# A minibinder against the tyrosine recombinase XerD

The binder covered a largely helical surface of XerD, a tyrosine recombinase from Gammaproteobacteria, where small and aliphatic side chains lay between a cluster of arginines and a proline-rich loop. All structures and binding effects described here were computed, not measured in a laboratory.

Target sequence: MQQQDSALIEQFLDALWIERNLAENTLASYRLDLQALAGWLALNNRSLLQAEALDLQAFLAERVEGGYKATSSARLLSAMRRLFQYLNREKMRADDPTALLASPKLPQRLPKDLSEAQVEALLQAPLRRSTVGAA

Starting binder, 71 residues: SLSADERRRRRALEDFILFVKELGTITALQIEVALKRLADSSAEERERAVQEILADLKEDQKDAFDEYQAQ

Predicted structure:
Amino acid sequence: MQQQDSALIEQFLDALWIERNLAENTLASYRLDLQALAGWLALNNRSLLQAEALDLQAFLAERVEGGYKATSSARLLSAMRRLFQYLNREKMRADDPTALLASPKLPQRLPKDLSEAQVEALLQAPLRRSTVGAA
Amino acid sequence: SLSADERRRRRALEDFILFVKELGTITALQIEVALKRLADSSAEERERAVQEILADLKEDQKDAFDEYQAQ
Repeated sequence: MQQQDSALIEQFLDALWIERNLAENTLASYRLDLQALAGWLALNNRSLLQAEALDLQAFLAERVEGGYKATSSARLLSAMRRLFQYLNREKMRADDPTALLASPKLPQRLPKDLSEAQVEALLQAPLRRSTVGAA
Repeated sequence: SLSADERRRRRALEDFILFVKELGTITALQIEVALKRLADSSAEERERAVQEILADLKEDQKDAFDEYQAQ
């Protein structure tokens, strides 16, 4: 792992801790996942600032092929999205290479059990509307 | 203006929604990997593998929802 990447990861996690008040275990998981990404990138002569969408896709594919649980890989993907959004927000990158990972290509007629809108409707979040204007 | 508790609940909902989307992204990748490995297999075997992956997704979504509700 390149030295600048270790510093970037810690800077990001400090900002995330302040802004999101995430659980300590979540931050520890993000650290391990991002350190693994940075180490993998370093073996390919890239830094976090140089990472491309194809690199991120290849790393995720290696995790899936290696038999990691879907929930573990989803957590890694969440960590990567938040990191690269942070780097873009801080103008350390001009782009967000995770943007191409946001549109899964489902082969065939694979049903999704829940869409984003369906999840919000199911939860009937108490932070939003009462029951009055639902339909 | 939102109270601190309302902001916290809103963040929890947003985090849950994002995580469910990430599960979908990973599941699509799992299916791609499985279909590549099963390229020489029968169509029935490929469909069975896909249905097992989708069943795991459904279970993981349920678990994520239960975890969200416990917050």

The binder's first helix made most of the contacts, running from the target's Arg20 and Arg82 past its Ala74 to its Val64 and Glu65. Each trial mutated the best design so far.

## The middle of the first helix and its flanks

Trial 1 changed Glu22 to Ala. Benchmarked against the starting design, the variant ranked higher for predicted binding and was carried forward. Alanine gave up a salt bridge to target Arg81 but still touched target Ala74 and Leu77. Binder Leu18 gained contact with target Ser78 and Arg82, and binder Ile26 with target Leu77, suggesting that the smaller residue let the helix settle closer.

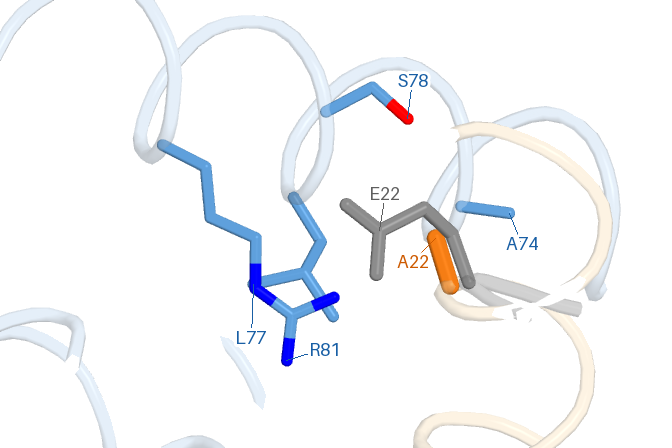
Glu22 to Ala, with the old side chain gray, the new one orange, and target Ala74, Leu77, Ser78 and Arg81 blue. Each close-up shows one of several predicted models, with close polar atoms joined by dashes; a bond that most other predictions lack is treated as absent in the text.

After Leu29 to Ile and Gln61 to Arg in trial 2, predicted affinity was about the same, and neither was kept. Isoleucine preserved the hydrophobic contact with target Leu60 and Val64, while position 61 went from grazing target Asp113 to grazing target Leu122. The binder shifted, and its Leu23 left target Ala70.

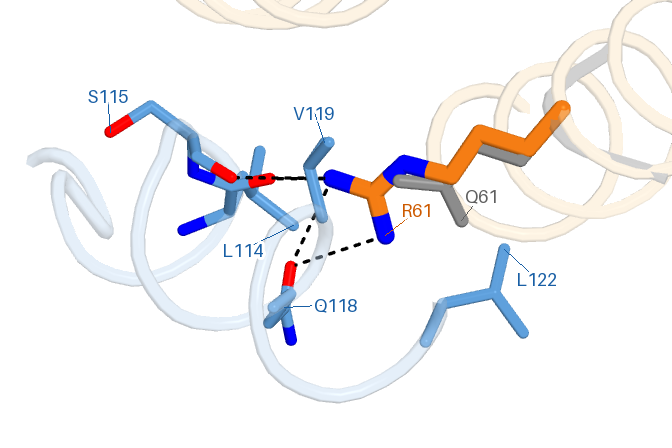
Gln61 to Arg near target Val119 and Leu122, with the old binder overlaid on the new pose.

With Ala22 to Ile and Ala28 to Phe in trial 3, predicted engagement with the target faded sharply. The alanines had faced target Ala74 and Leu77 and, loosely, Leu106. Larger residues may have crowded the interface, but the variant could not be placed reliably.

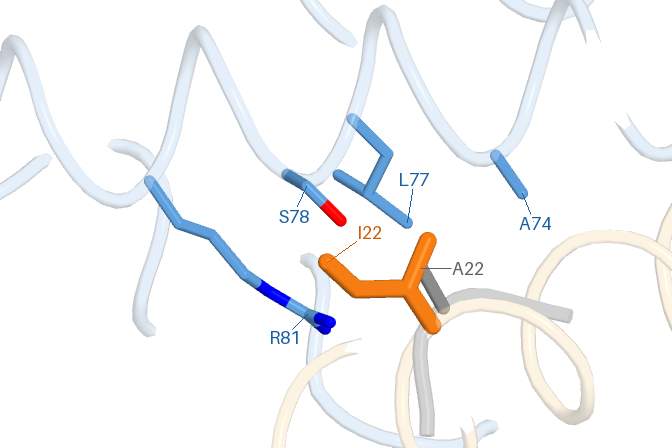
Ala22 to Ile, overlaid on the earlier pose beside target Ala74 and Leu77.

In trial 4, the binder carrying Ile31 to Val was predicted to bind far less well than the best design so far. Ile31 had made no steady target contact and the variant had no dependable pose, so the contacts did not explain the loss.

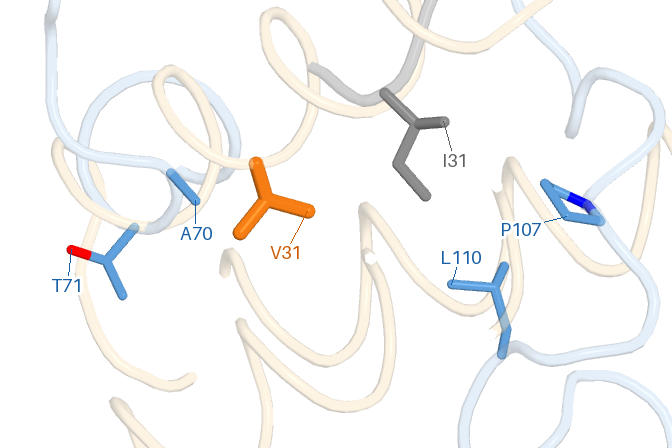
Ile31 to Val, overlaid on the earlier pose with target Pro107 and Leu110.

Trial 5 assessed Lys21 to Ile with Arg37 to Tyr, and computed binding was far weaker. Lys21 had only brushed target Arg81, whereas Arg37 had hydrogen-bonded to the backbone of target Glu65. Losing the arginine may have mattered, though no trustworthy complex emerged and neither mutation was tried alone.

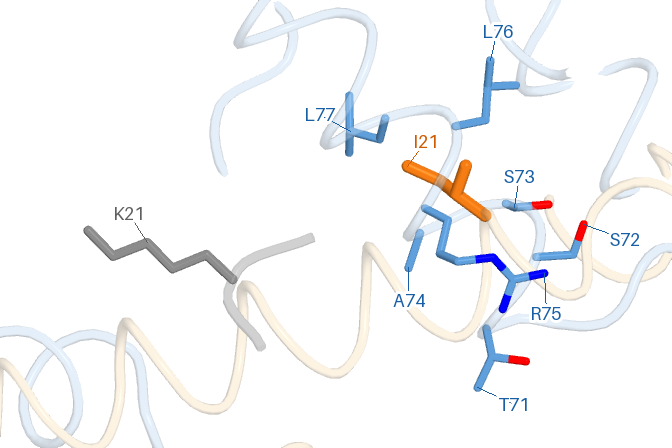
Lys21 to Ile, overlaid on the earlier pose with target Thr71 through Leu77.

## The proline-rich loop and neighbouring helices

In trial 6, Arg11 to Asn and Thr25 to Tyr were estimated to boost binding, and both were carried forward. Thr25 had touched only target Leu77. The tyrosine also reached target Leu101, Pro104 and Leu123 and hydrogen-bonded to the backbone of target Ala102. Asn11 hydrogen-bonded to target Arg20, as Arg11 had, but without a like charge. The binder shifted, bringing its Leu29 and Glu32 against target Pro104 and its Ile31 against target Leu106. Either mutation, or both, could have supplied the gain.

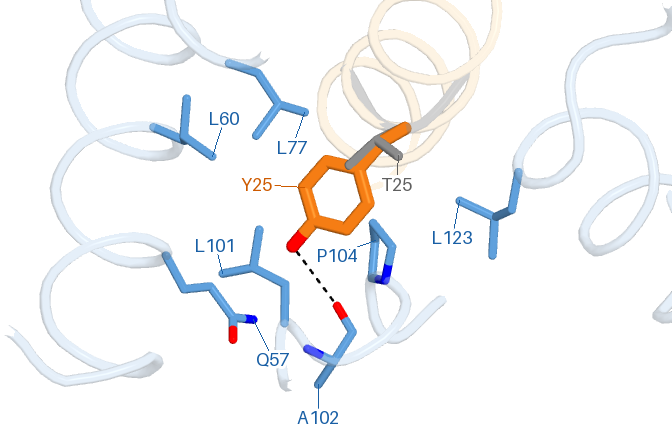
Thr25 to Tyr among target Leu77, Leu101, Ala102, Pro104 and Leu123, with the old binder overlaid on the new pose.

Trial 7 paired Ile26 to Ser with Val33 to Lys and ranked far below the best design so far for predicted binding. Ile26 had covered target Ala70, Ser73, Ala74 and Leu77, and Val33 had rested on target Val64 and Glu65. No reliable pose remained, plausibly because polar residues could not replace that packing.

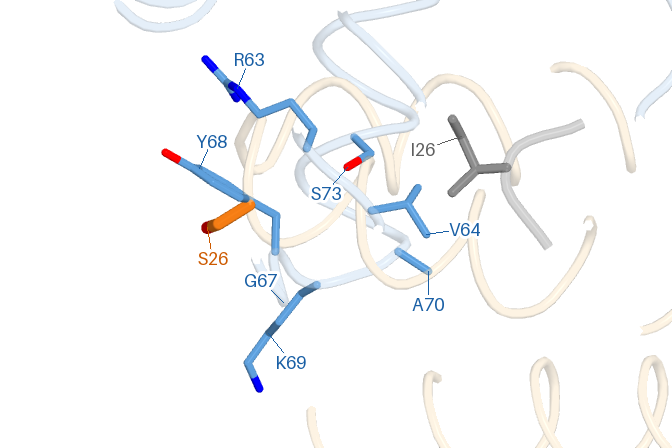
Ile26 to Ser, overlaid on the earlier pose near target Val64, Ala70 and Ser73.

After Leu35 to Phe and Gln61 to Arg in trial 8, modelled affinity was essentially unchanged, and neither was kept. Phenylalanine lay against target Pro107 as leucine had. Position 61, previously free, gained a hydrogen bond to the backbone of target Leu122, perhaps offset by binder Arg37 losing its bond to target Glu65.

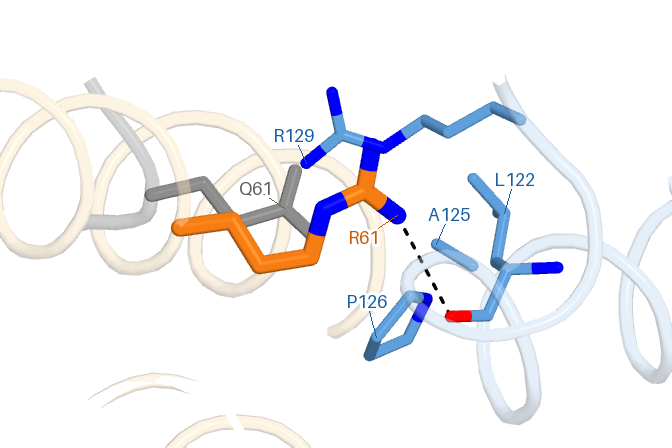
Gln61 to Arg beside target Leu122, Ala125, Pro126 and Arg129.

With Asp15 to Tyr and Ala28 to Tyr in trial 9, engagement was predicted to fade. Position 15 traded salt bridges with target Arg20 and Arg82 for contact with target Tyr30, and position 28 left target Pro104. The binder moved, losing backbone hydrogen bonds involving its Asn11 and Tyr25 and its Leu18 contact with target Ser78. Lost charge pairing and added bulk were both plausible causes.

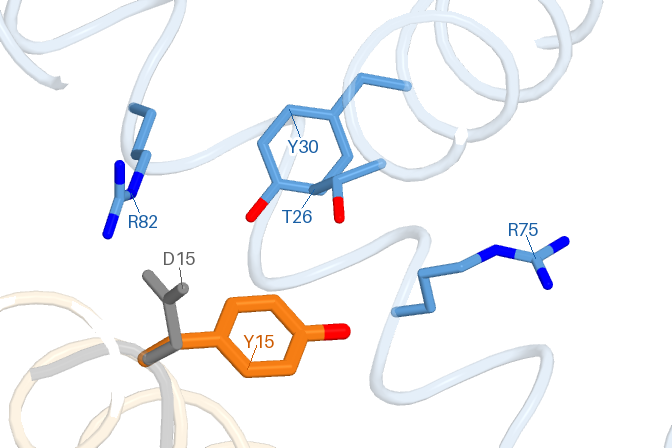
Asp15 to Tyr near target Tyr30 and Arg82, with the old binder overlaid on the new pose.

In trial 10, the binder carrying Ala28 to Gly and Phe65 to Lys roughly matched the best design so far in predicted binding and was not adopted. The pose shifted and glycine only grazed target Pro104 and Leu106, suggesting that alanine's packing on that proline had added little. Position 65 had no steady contact before or after.

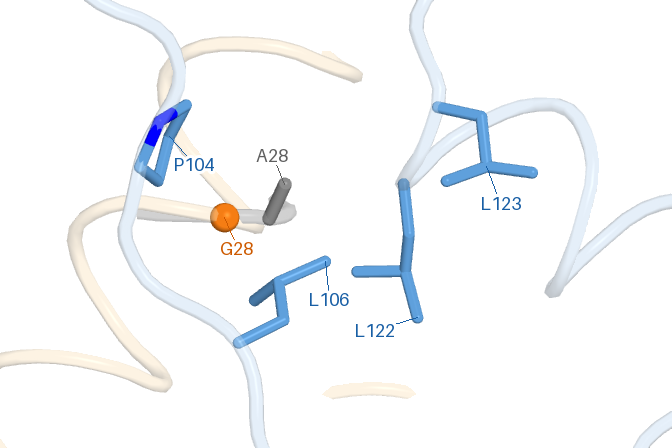
Ala28 to Gly beside target Pro104 and Leu106.

## Around the arginine cluster and the interface rim

Trial 11 assessed Phe19 to Arg, and modelled binding was weaker. The ring had lain over target Thr71 and Ala74, whereas arginine scarcely reached target Ser78. The binder shifted, and its Glu47 and Val50 left target Pro111. This patch of small residues apparently suited a broad nonpolar group better than a flexible, charged one.

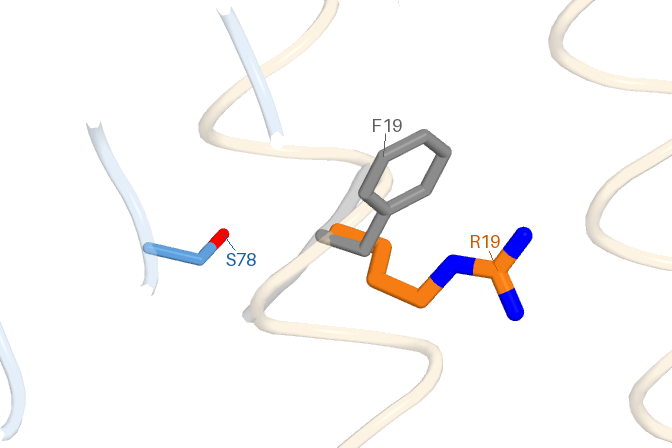
Phe19 to Arg near target Ser78, with the old binder overlaid on the new pose.

In trial 12, Phe16 to Met was estimated to leave binding about the same and was not kept. Methionine lost the ring's contact with target Leu127, which therefore seemed dispensable.

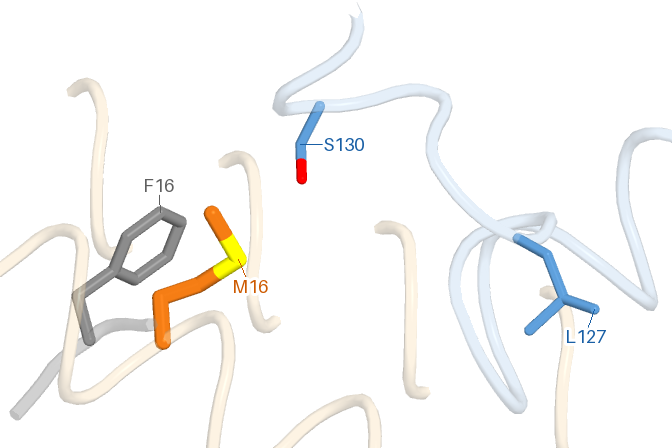
Phe16 to Met near target Leu127 and Ser130.

Trial 13 combined Asp15 to Tyr with Arg46 to Ile and ranked far lower for predicted binding than the best design so far. It removed a like charge near target Arg109, but also the aspartate bridging target Arg20 and Arg82, and yielded no credible pose. Together with trial 9, this pointed to Asp15, although it was never mutated alone.

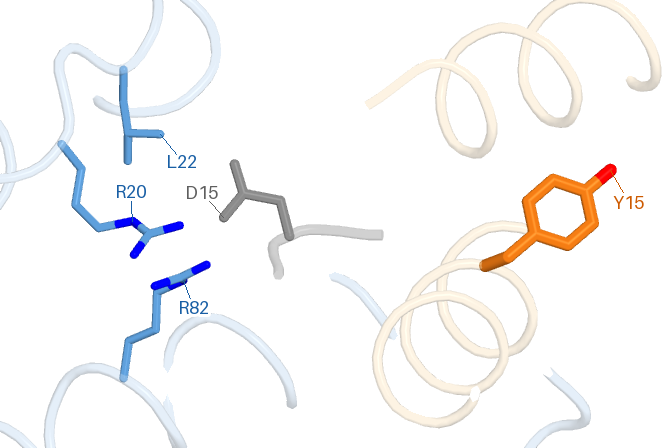
Asp15 to Tyr, overlaid on the earlier pose beside target Arg20, Leu22 and Arg82.

After Phe19 to Asn and Glu47 to Leu in trial 14, predicted affinity was lower. Asn19 hydrogen-bonded to target Ser78 instead of covering target Thr71 and Ala74. Leu47 removed a like charge near target Asp113 but lost contact with target Pro111. The binder shifted, breaking its Arg37 bond to target Glu65. As in trial 11, losing the ring was a likely contributor.

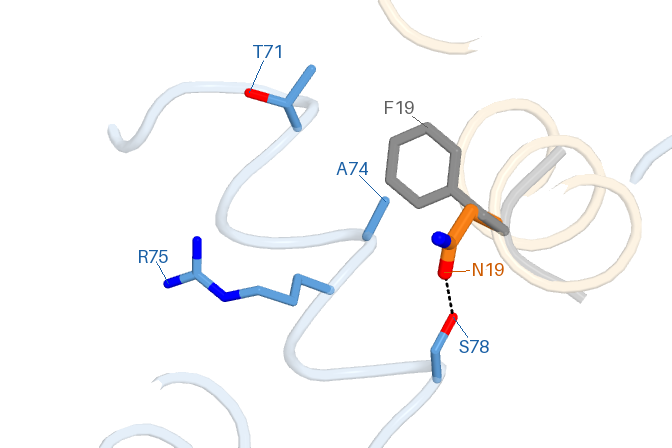
Phe19 to Asn beside target Thr71, Ala74 and Ser78.

With Ile17 to Glu and Gln61 to Met in trial 15, computed engagement remained steady, and neither was kept. Both positions had lacked stable contacts. Glu17 now skimmed target Leu127 and Met61 rested on target Pro126, apparently too peripherally to help.

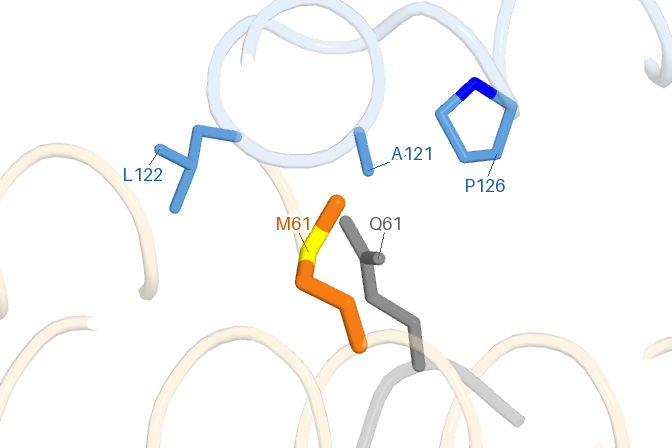
Gln61 to Met beside target Ala121, Leu122 and Pro126.

In trial 16, the binder carrying Leu18 to Phe and Ala22 to Gln was predicted to bind about as well as the best design so far, which it did not replace. Phe18 kept leucine's contacts with target Ser78, Arg81 and Arg82. Gln22 retained alanine's contacts, added target Ser78 and hydrogen-bonded to target Arg81, while binder Tyr25 lost target Leu101. Position 22 could thus accept a longer side chain, at least in this pairing.

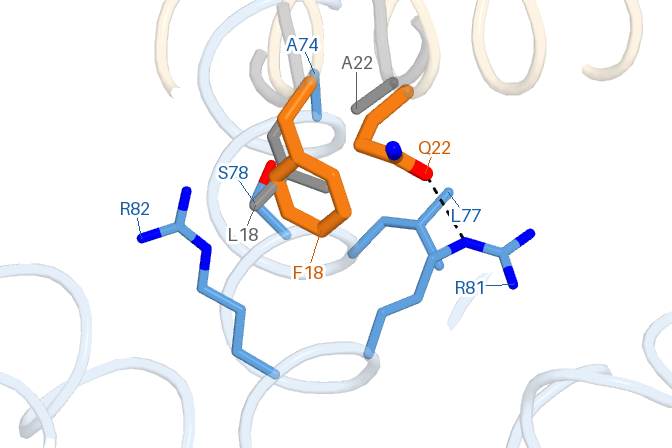
Ala22 to Gln and Leu18 to Phe beside target Ala74, Leu77, Ser78, Arg81 and Arg82.

Trial 17 assessed Glu14 to Ser, and predicted binding was on par with the best design so far, so glutamate stayed. Serine gave up a salt bridge to target Arg20 and only brushed that residue and target Arg82. Binder Asp15 may have provided enough charge pairing.

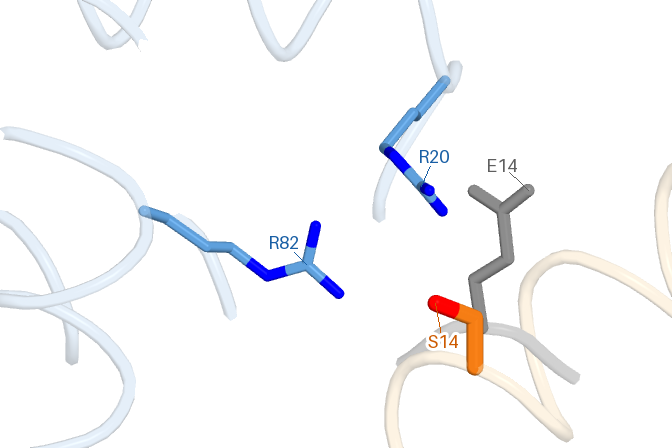
Glu14 to Ser near target Arg20 and Arg82.

## The whole interface

The best design overall came from trial 6 and carried Arg11 to Asn, Glu22 to Ala and Thr25 to Tyr. Its predicted binding was far better than the starting design's, and its interface was modelled with confidence.

Final binder: SLSADERRRRNALEDFILFVKALGYITALQIEVALKRLADSSAEERERAVQEILADLKEDQKDAFDEYQAQ

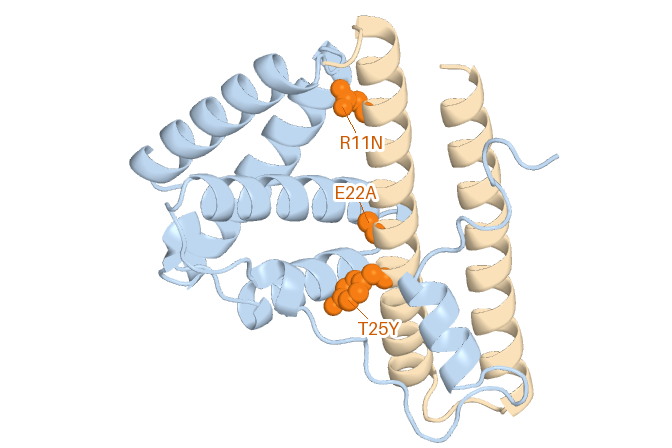
The final complex, with the target pale blue, the binder pale orange, and side chains that differ from the start as orange spheres.

The predictions favored a binder helix with a nonpolar face, placing Phe19, Leu23 and Ile26 around target Ala74, and Leu29 and Val33 over target Val64. Within that face, alanine at 22 beat glutamate despite the lost salt bridge, and glutamine was tolerated alongside Phe18. They also favored, as a pair, a tyrosine at 25 reaching the target's proline-rich loop and a neutral hydrogen-bonding residue at 11 beside target Arg20. An acid facing the target's arginines appeared important at binder position 15 but optional at 14.

The predictions disfavored polar replacements for binder Phe19 and shortening binder Ile31 to valine. Evidence from paired mutations also argued against tyrosine at 15, aromatic residues at 28, Ser26 with Lys33, and Ile21 with Tyr37. The substitutions tried at binder positions 16, 17, 35, 61 and 65 made little predicted difference.